# Editing a minibinder against a methylglyoxal synthase-like protein

The target was a methylglyoxal synthase-like protein from Bacillariaceae.

Target sequence: MRCLALVSHNEMKATMKDFVIKYKNVLSKFRLTGTASTMKMLGQVFEGDDSVIFGPACSSGPLGGDAELVAMMSTGKLGGILFFQDPMTSHPHQCDIDCLVRQALVHNTIMASTPTTAMAIMEVFKMALVEEGRPEIIPSFFFTLQSPTVAAYKNNQNQAIESHRT

Starting binder: SPLNRLKYRVMLEFVRRLVRRVERYLKLTPEQKRQLRQEVENLLRSQGNTYKPDSMEQILAVIKRFLKQVGKDNFDDDDDDDDF

Modelled complex:
Amino acid sequence: MRCLALVSHNEMKATMKDFVIKYKNVLSKFRLTGTASTMKMLGQVFEGDDSVIFGPACSSGPLGGDAELVAMMSTGKLGGILFFQDPMTSHPHQCDIDCLVRQALVHNTIMASTPTTAMAIMEVFKMALVEEGRPEIIPSFFFTLQSPTVAAYKNNQNQAIESHRT
Amino acid sequence: SPLNRLKYRVMLEFVRRLVRRVERYLKLTPEQKRQLRQEVENLLRSQGNTYKPDSMEQILAVIKRFLKQVGKDNFDDDDDDDDF
Repeated sequence: MRCLALVSHNEMKATMKDFVIKYKNVLSKFRLTGTASTMKMLGQVFEGDDSVIFGPACSSGPLGGDAELVAMMSTGKLGGILFFQDPMTSHPHQCDIDCLVRQALVHNTIMASTPTTAMAIMEVFKMALVEEGRPEIIPSFFFTLQSPTVAAYKNNQNQAIESHRT
Repeated sequence: SPLNRLKYRVMLEFVRRLVRRVERYLKLTPEQKRQLRQEVENLLRSQGNTYKPDSMEQILAVIKRFLKQVGKDNFDDDDDDDDF
């Protein structure tokens, strides 16, 4: 099951919370992961919603969280990264962030570095999630979406496999 | 394959930066730096110096095991405010 990762620099954590609240109903359809403080915030926002699936928390970026996301990309466990970056603070590991972006390119992984880009991606996710939607427009998440359309696709695929045996 | 060679080169650059960052943040001694680099190199050689989908996962495991062995494995245990 592929995760959507929500990570941020410290100065962007309040912005990330506001974003999560705004897109709560979209994000609830995805398996969510992030750093420990973000996972705590997600638990608070989604309190009482037992349908939300959380992935494992990752380390802080400087201490290997970026490598953990790369490991998930290369093993097919990560479908996208929303990484809200602080442009006003000099970060000691900025070159390592650039390398994370390069890894996302290698794996063709959805990535947003700004809240504006993340919002555009959420609007595409909405289109994939409506009852007559097209979840195939976000193929990196297709089989991890919690929707009736994906369930029907899985059932039809199973029936095709069974009929092939005859 | 050309794609696997590209993936391997990009992964190696990432790994070199990760190891150097870990060494700096945890203030490893010169001997600990040499040992960590050797452990990572040994893993890469044992895998034929080629890309595998689980290579980064295994490299992380080697790093974390080494940090435990040298008593530097308690980073991240107190972060309510974990900068990425």

All structures and binding outcomes here were predicted by computation, and none was measured.

## The tail and the first helix

The first mutant combined Phe75Tyr and Phe84Trp. Binder Phe75 had rested on target Leu63, while Phe84 sat in a target pocket including Val7, Leu69 and Phe83. Predicted affinity was about level, so the starting design stayed the running best. Tyr75 shifted to target Gly61 and Pro62, and Trp84 occupied the pocket without the old backbone hydrogen bonds. The larger ring apparently fitted, with no evident advantage.

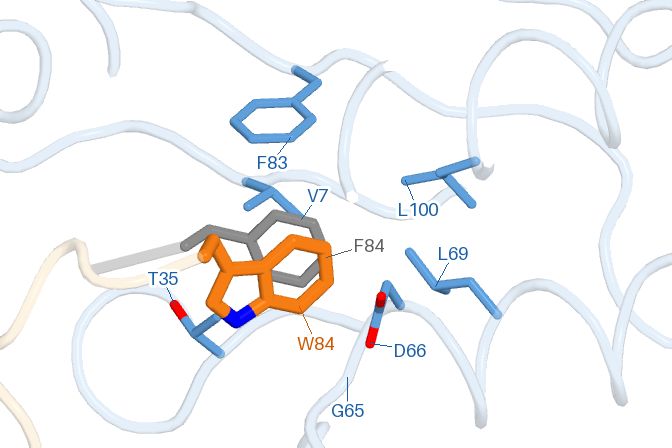
Phe84Trp among target Val7, Leu69 and Phe83, with the old side chain gray, the new one orange and target residues blue. These views use one predicted model apiece and draw its polar contacts as dashes; the text counts only contacts that most of the models share.

Next came Val10Ile, Arg17Ile and Leu60Ala. Val10 had touched target Arg102 and Val106, Arg17 had formed a salt bridge with target Asp96, and Leu60 had lain against target Ala67 and Glu68. Predicted affinity fell sharply. Ile10 kept the same partners, but Ile17 could not form the bridge and Ala60 no longer reached Ala67, making these two edits the likelier causes.

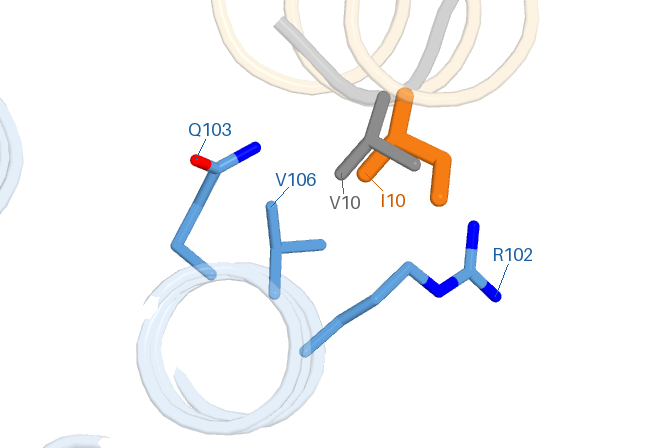
Val10Ile beside target Arg102, Gln103 and Val106.

Val10Asp and Phe14Met changed the valine beside target Arg102 and a ring spread across target Asp66, Ala67, Val70, Cys99, Leu100 and Gln103. The pair was predicted to improve binding and became the running best. Asp10 formed a salt bridge with Arg102, while Met14 made a smaller contact with Val70 and Cys99. The new charge pair plausibly helped, though neither edit was tested alone.

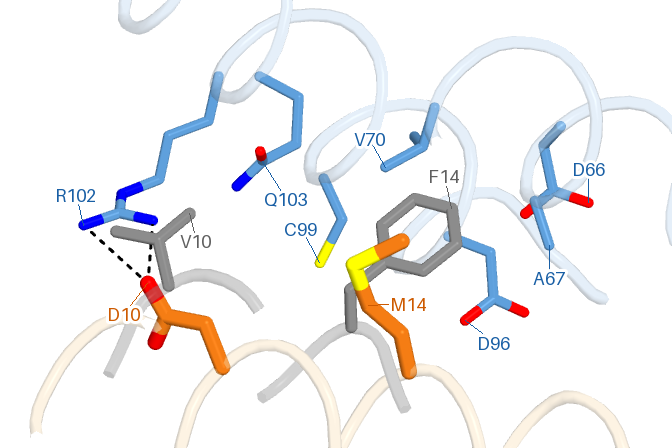
Phe14Met and Val10Asp with target Val70, Cys99 and Arg102.

## The third helix and the tail's aspartates

Glu57Leu replaced the salt-bridge partner of target Lys77, and Asp81Thr changed a residue with no consistent contact. Predicted binding hardly moved, and neither edit was kept. Leu57 only grazed target Ala71 and Thr75, as Thr81 did target Lys13 and Ser37. The Lys77 bridge seemed dispensable.

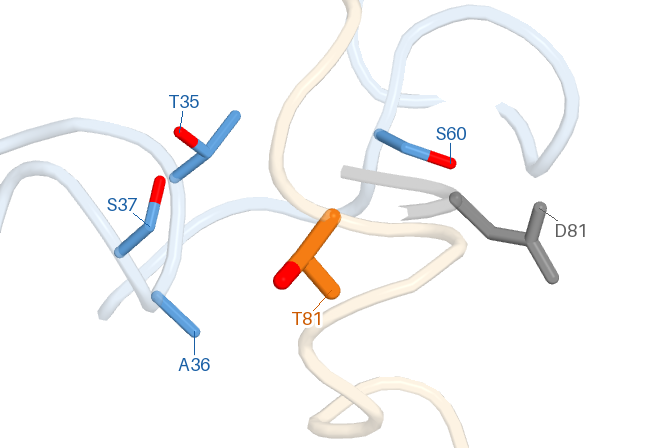
Asp81Thr near target Thr35 and Ser37, with the old binder overlaid on the new pose.

Another mutant carried Glu57Gln, Leu60Phe and Asp82Tyr. Glu57 had paired with target Lys77, Leu60 had covered target Ala67 and Glu68, and Asp82 had hydrogen-bonded to target Thr35, Ala36 and Ser37. It was expected to be a much weaker binder. Phe60 exchanged Ala67 for target Gly64, and Tyr82 moved toward the target's Val7 and Phe83 pocket. Either bulky ring could have disturbed the fit.

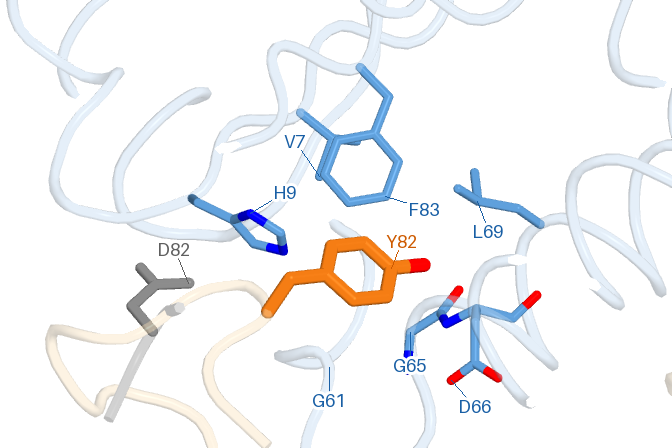
Asp82Tyr near target Val7, Asp66 and Phe83, with the old binder overlaid on the new pose.

Glu57Asn and Leu60Val revisited the same helix contacts, with target Lys77, Ala67 and Glu68. This mutant underperformed in silico. Val60 retained both neighbors, but the Lys77 bridge disappeared, along with a hydrogen bond from the backbone of binder Pro53 to target Ser74. Since losing that bridge had been tolerated before, the shorter, branched valine was the main suspect.

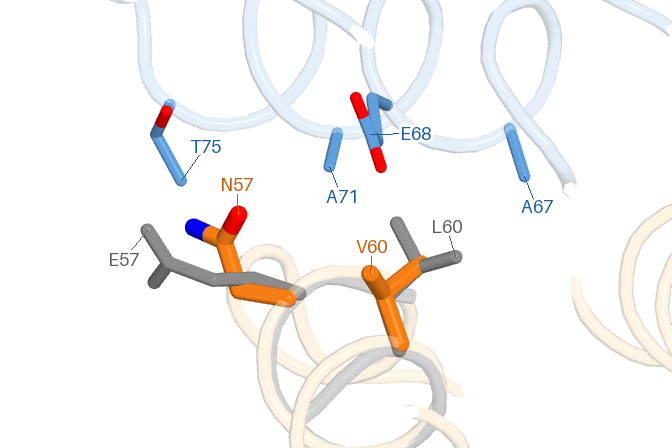
Leu60Val and Glu57Asn by target Ala67, Glu68, Ala71 and Thr75, with the old binder overlaid on the new pose.

## Charged residues on the helices and tail

Arg17Leu and Lys64Glu replaced the salt-bridge partners of target Asp96 and Glu68, respectively. They were predicted to impair binding severely. Leu17 still touched target Cys95 and Asp96, while Glu64 had no stable partner. Removing two positive charges from an acidic surface, and adding a negative one, probably explained the drop.

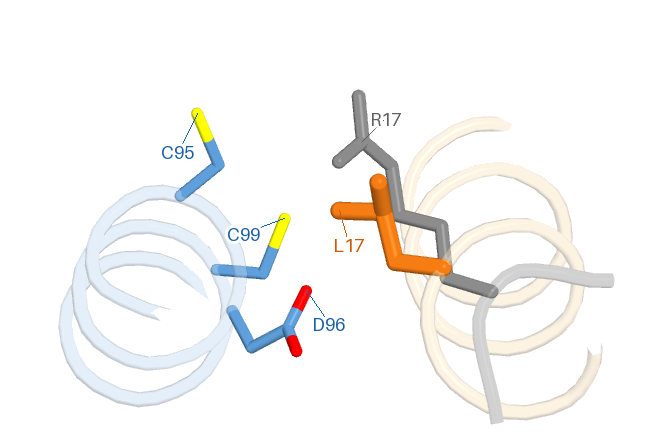
Arg17Leu beside target Cys95, Asp96 and Cys99.

Arg21Met was paired with Phe84Trp in the pocket. Arg21 had bridged target Asp66 and Asp96 and hydrogen-bonded to the backbone of target Gly61. Computed affinity fell steeply. Met21 merely leaned on target Pro62 and His93, while Trp84 stayed in the pocket. Tryptophan had been tolerated in the first mutant, so the loss of arginine's polar network looked more responsible.

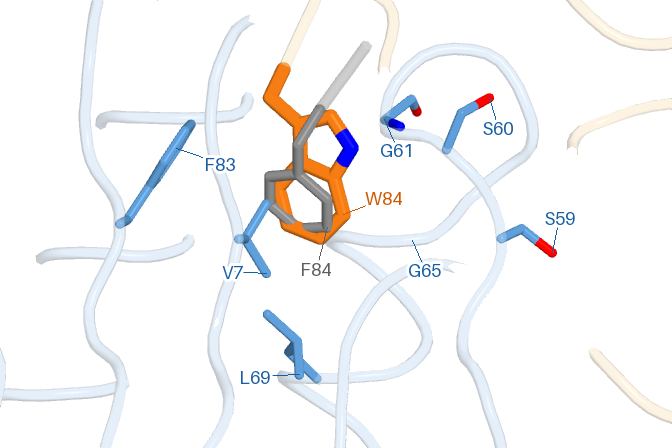
Phe84Trp among target Val7, Ser60, Leu69 and Phe83.

Asp54Asn, Glu57Met and Asp83Asn removed three negative charges. Asp54 had skimmed target Thr75, Glu57 had bridged target Lys77, and Asp83 had contacted target His9, Asn10 and Gly61. The mutant roughly matched the running best in silico and was not adopted. All three new residues made only glancing contact, although binder Leu6 and Lys7 now met target Val106. The lost interactions were perhaps minor or offset.

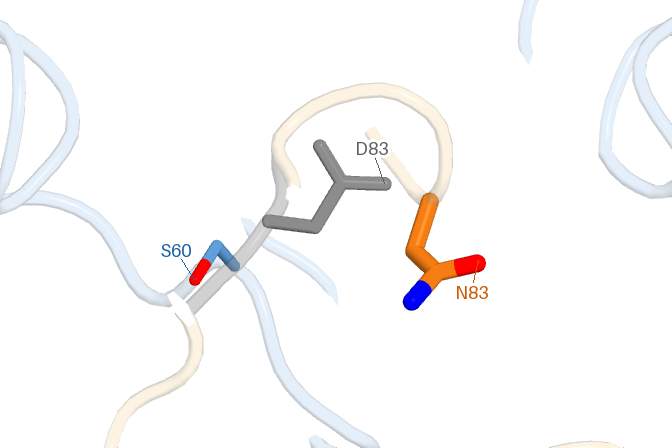
Asp83Asn near target Ser60, with the old binder overlaid on the new pose.

Lys64Ile and Asp81Asn altered the partner of target Glu68 and an unengaged tail residue. A far weaker binder was predicted. Ile64 made no lasting contact, and Asn81 just brushed target Ser60. Position 81 had already accepted threonine, which pointed to the missing Glu68 bridge.

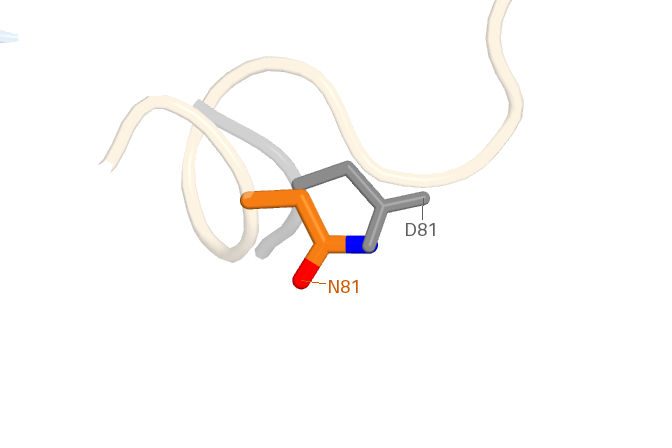
Asp81Asn with the old binder overlaid on the new pose and no target residue near enough to draw.

Glu57Trp and Asp82Asn changed the residues that had held target Lys77 and the target's Thr35 to Ser37 stretch. Modelled affinity held about steady, leaving the running best in place. Trp57 lay over target Ala71, Met72 and Thr75 and added hydrogen bonds, while Asn82 left its polar site for target Pro62. Gains and losses may have cancelled, or neither position mattered much.

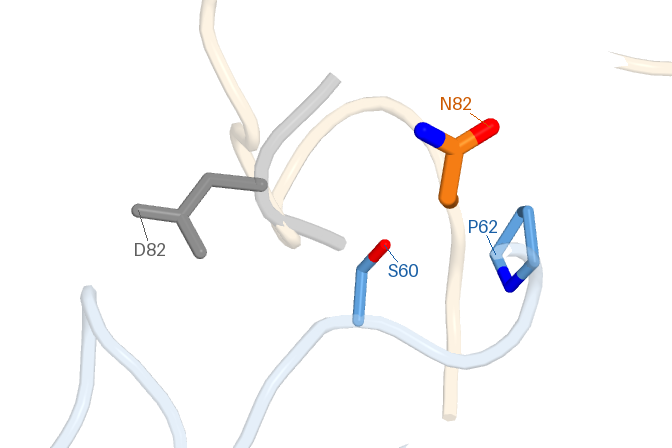
Asp82Asn near target Ser60 and Pro62, with the old binder overlaid on the new pose.

## Around target Leu63, Ala67 and the pocket

Asp10Glu lengthened the partner of target Arg102, and Leu60His replaced the leucine on target Ala67 and Glu68. The mutant underperformed by a wide margin in silico. Glu10 preserved the bridge, whereas His60 left Ala67 and hydrogen-bonded to the backbone of target Gly64. As with alanine and phenylalanine, losing Ala67 accompanied a large drop, suggesting that leucine's shape suited this spot.

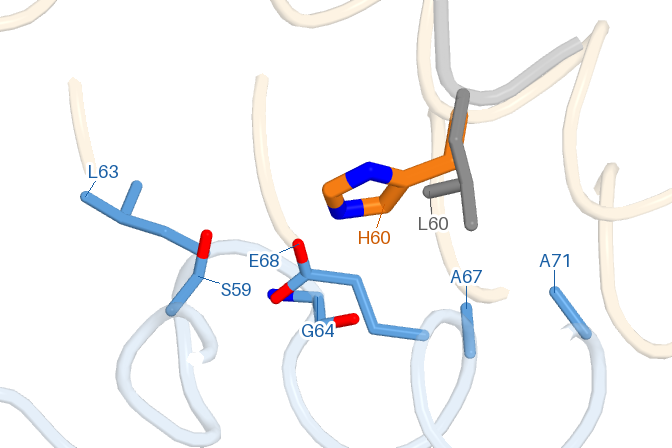
Leu60His among target Gly64, Ala67 and Glu68.

Val22Leu, Lys64Arg and Phe84Tyr came together. Val22 had scarcely reached target Pro62 and Leu63, Lys64 had bridged target Glu68, and Phe84 had filled the pocket. Predicted affinity rose, and all three edits joined the running best. Leu22 settled against Leu63, and Arg64 kept the bridge while hydrogen-bonding to target Ser59 and the Leu63 backbone. Tyr84 retained target Val7 and Phe83 and reached His9 and Ile97. Extra reach at any of these positions could have helped.

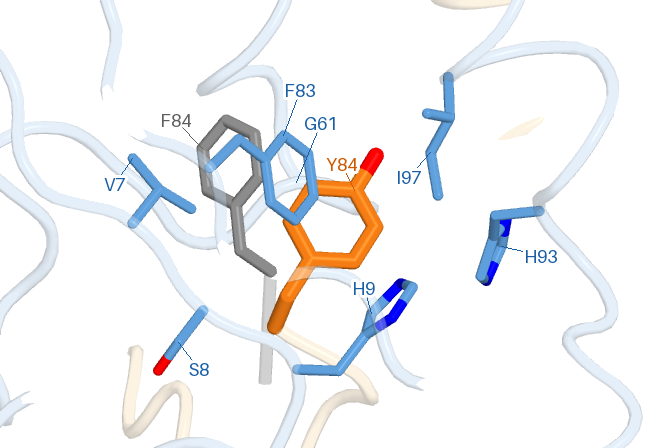
Phe84Tyr among target Val7, His9, Phe83 and Ile97.

Met14Glu, Leu18Ile and Tyr84Trp followed. In the running best, Met14 touched target Ala67, Val70, Cys99, Leu100 and Gln103, Leu18 lay loosely near target Leu63, and Tyr84 held the pocket. These edits were predicted to impair binding greatly. Glu14 kept only Val70 and sat near the negative charge of target Asp66. Ile18 remained peripheral and Trp84 still occupied the pocket, so an acid in a largely nonpolar patch was the likeliest problem.

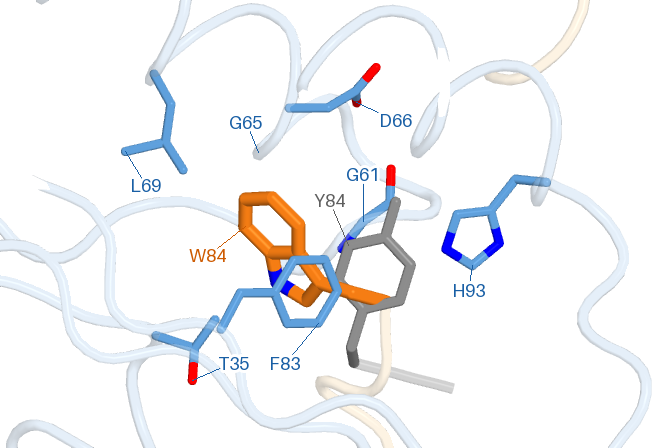
Tyr84Trp among target Thr35, Leu69, Phe83 and His93.

## The edges of the interface

Leu3Glu and Asp73Pro changed a residue that grazed target Val106 and one with no regular partner. Predicted affinity fell. Neither new side chain engaged the target consistently, although binder Asp77 lost contacts with target Ser60 and Leu63. Proline may have reshaped the loop, but the contacts gave no clear explanation.

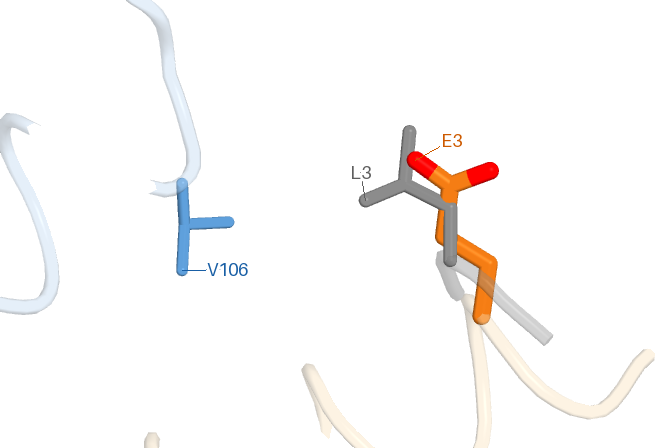
Leu3Glu near target Val106.

Lys7Leu and Asp80Glu replaced a lysine lying on target Val106 and His107 and an aspartate bridged to target Lys13. Expected binding was essentially unchanged, so the running best stood. Leu7 only brushed Val106, and Glu80 lost the bridge but kept its backbone hydrogen bond to target Asn10. These outer contacts apparently contributed little.

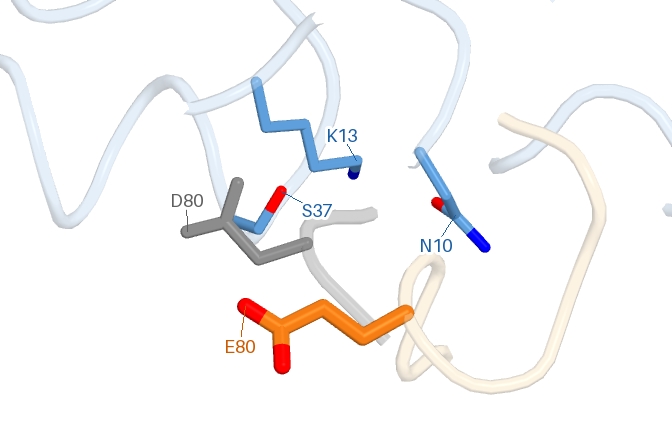
Asp80Glu beside target Asn10, Lys13 and Ser37.

## The whole interface

The best design overall carried Val10Asp, Phe14Met, Val22Leu, Lys64Arg and Phe84Tyr. It had a confidently modelled interface and was expected to be a stronger binder than the start.

Final binder: SPLNRLKYRDMLEMVRRLVRRLERYLKLTPEQKRQLRQEVENLLRSQGNTYKPDSMEQILAVIRRFLKQVGKDNFDDDDDDDDY

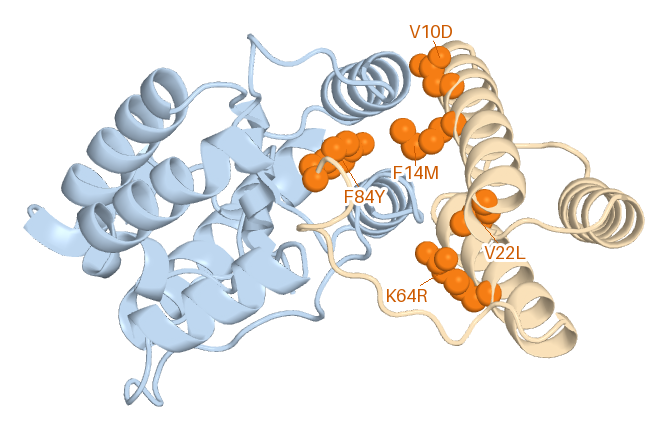
The final complex, with the target pale blue, the binder pale orange and side chains that differ from the start as orange spheres.

The predictions favored positive charges at binder positions 17, 21 and 64, facing target Asp96, Asp66 and Glu68, and leucine at 60 against target Ala67. Aspartate at 10, opposite target Arg102, was favored together with methionine at 14. Leucine at 22, arginine at 64 and a pocket-filling tyrosine at 84 were likewise favored as a set. Binder position 57 tolerated varied side chains.

The changes to avoid, inferred from mutants with several edits each, were removing those positive charges, replacing Leu60, and putting an acid at 14 or possibly a bulky ring at 82. Tryptophan at 84 fitted the modelled pocket but never accompanied a predicted gain.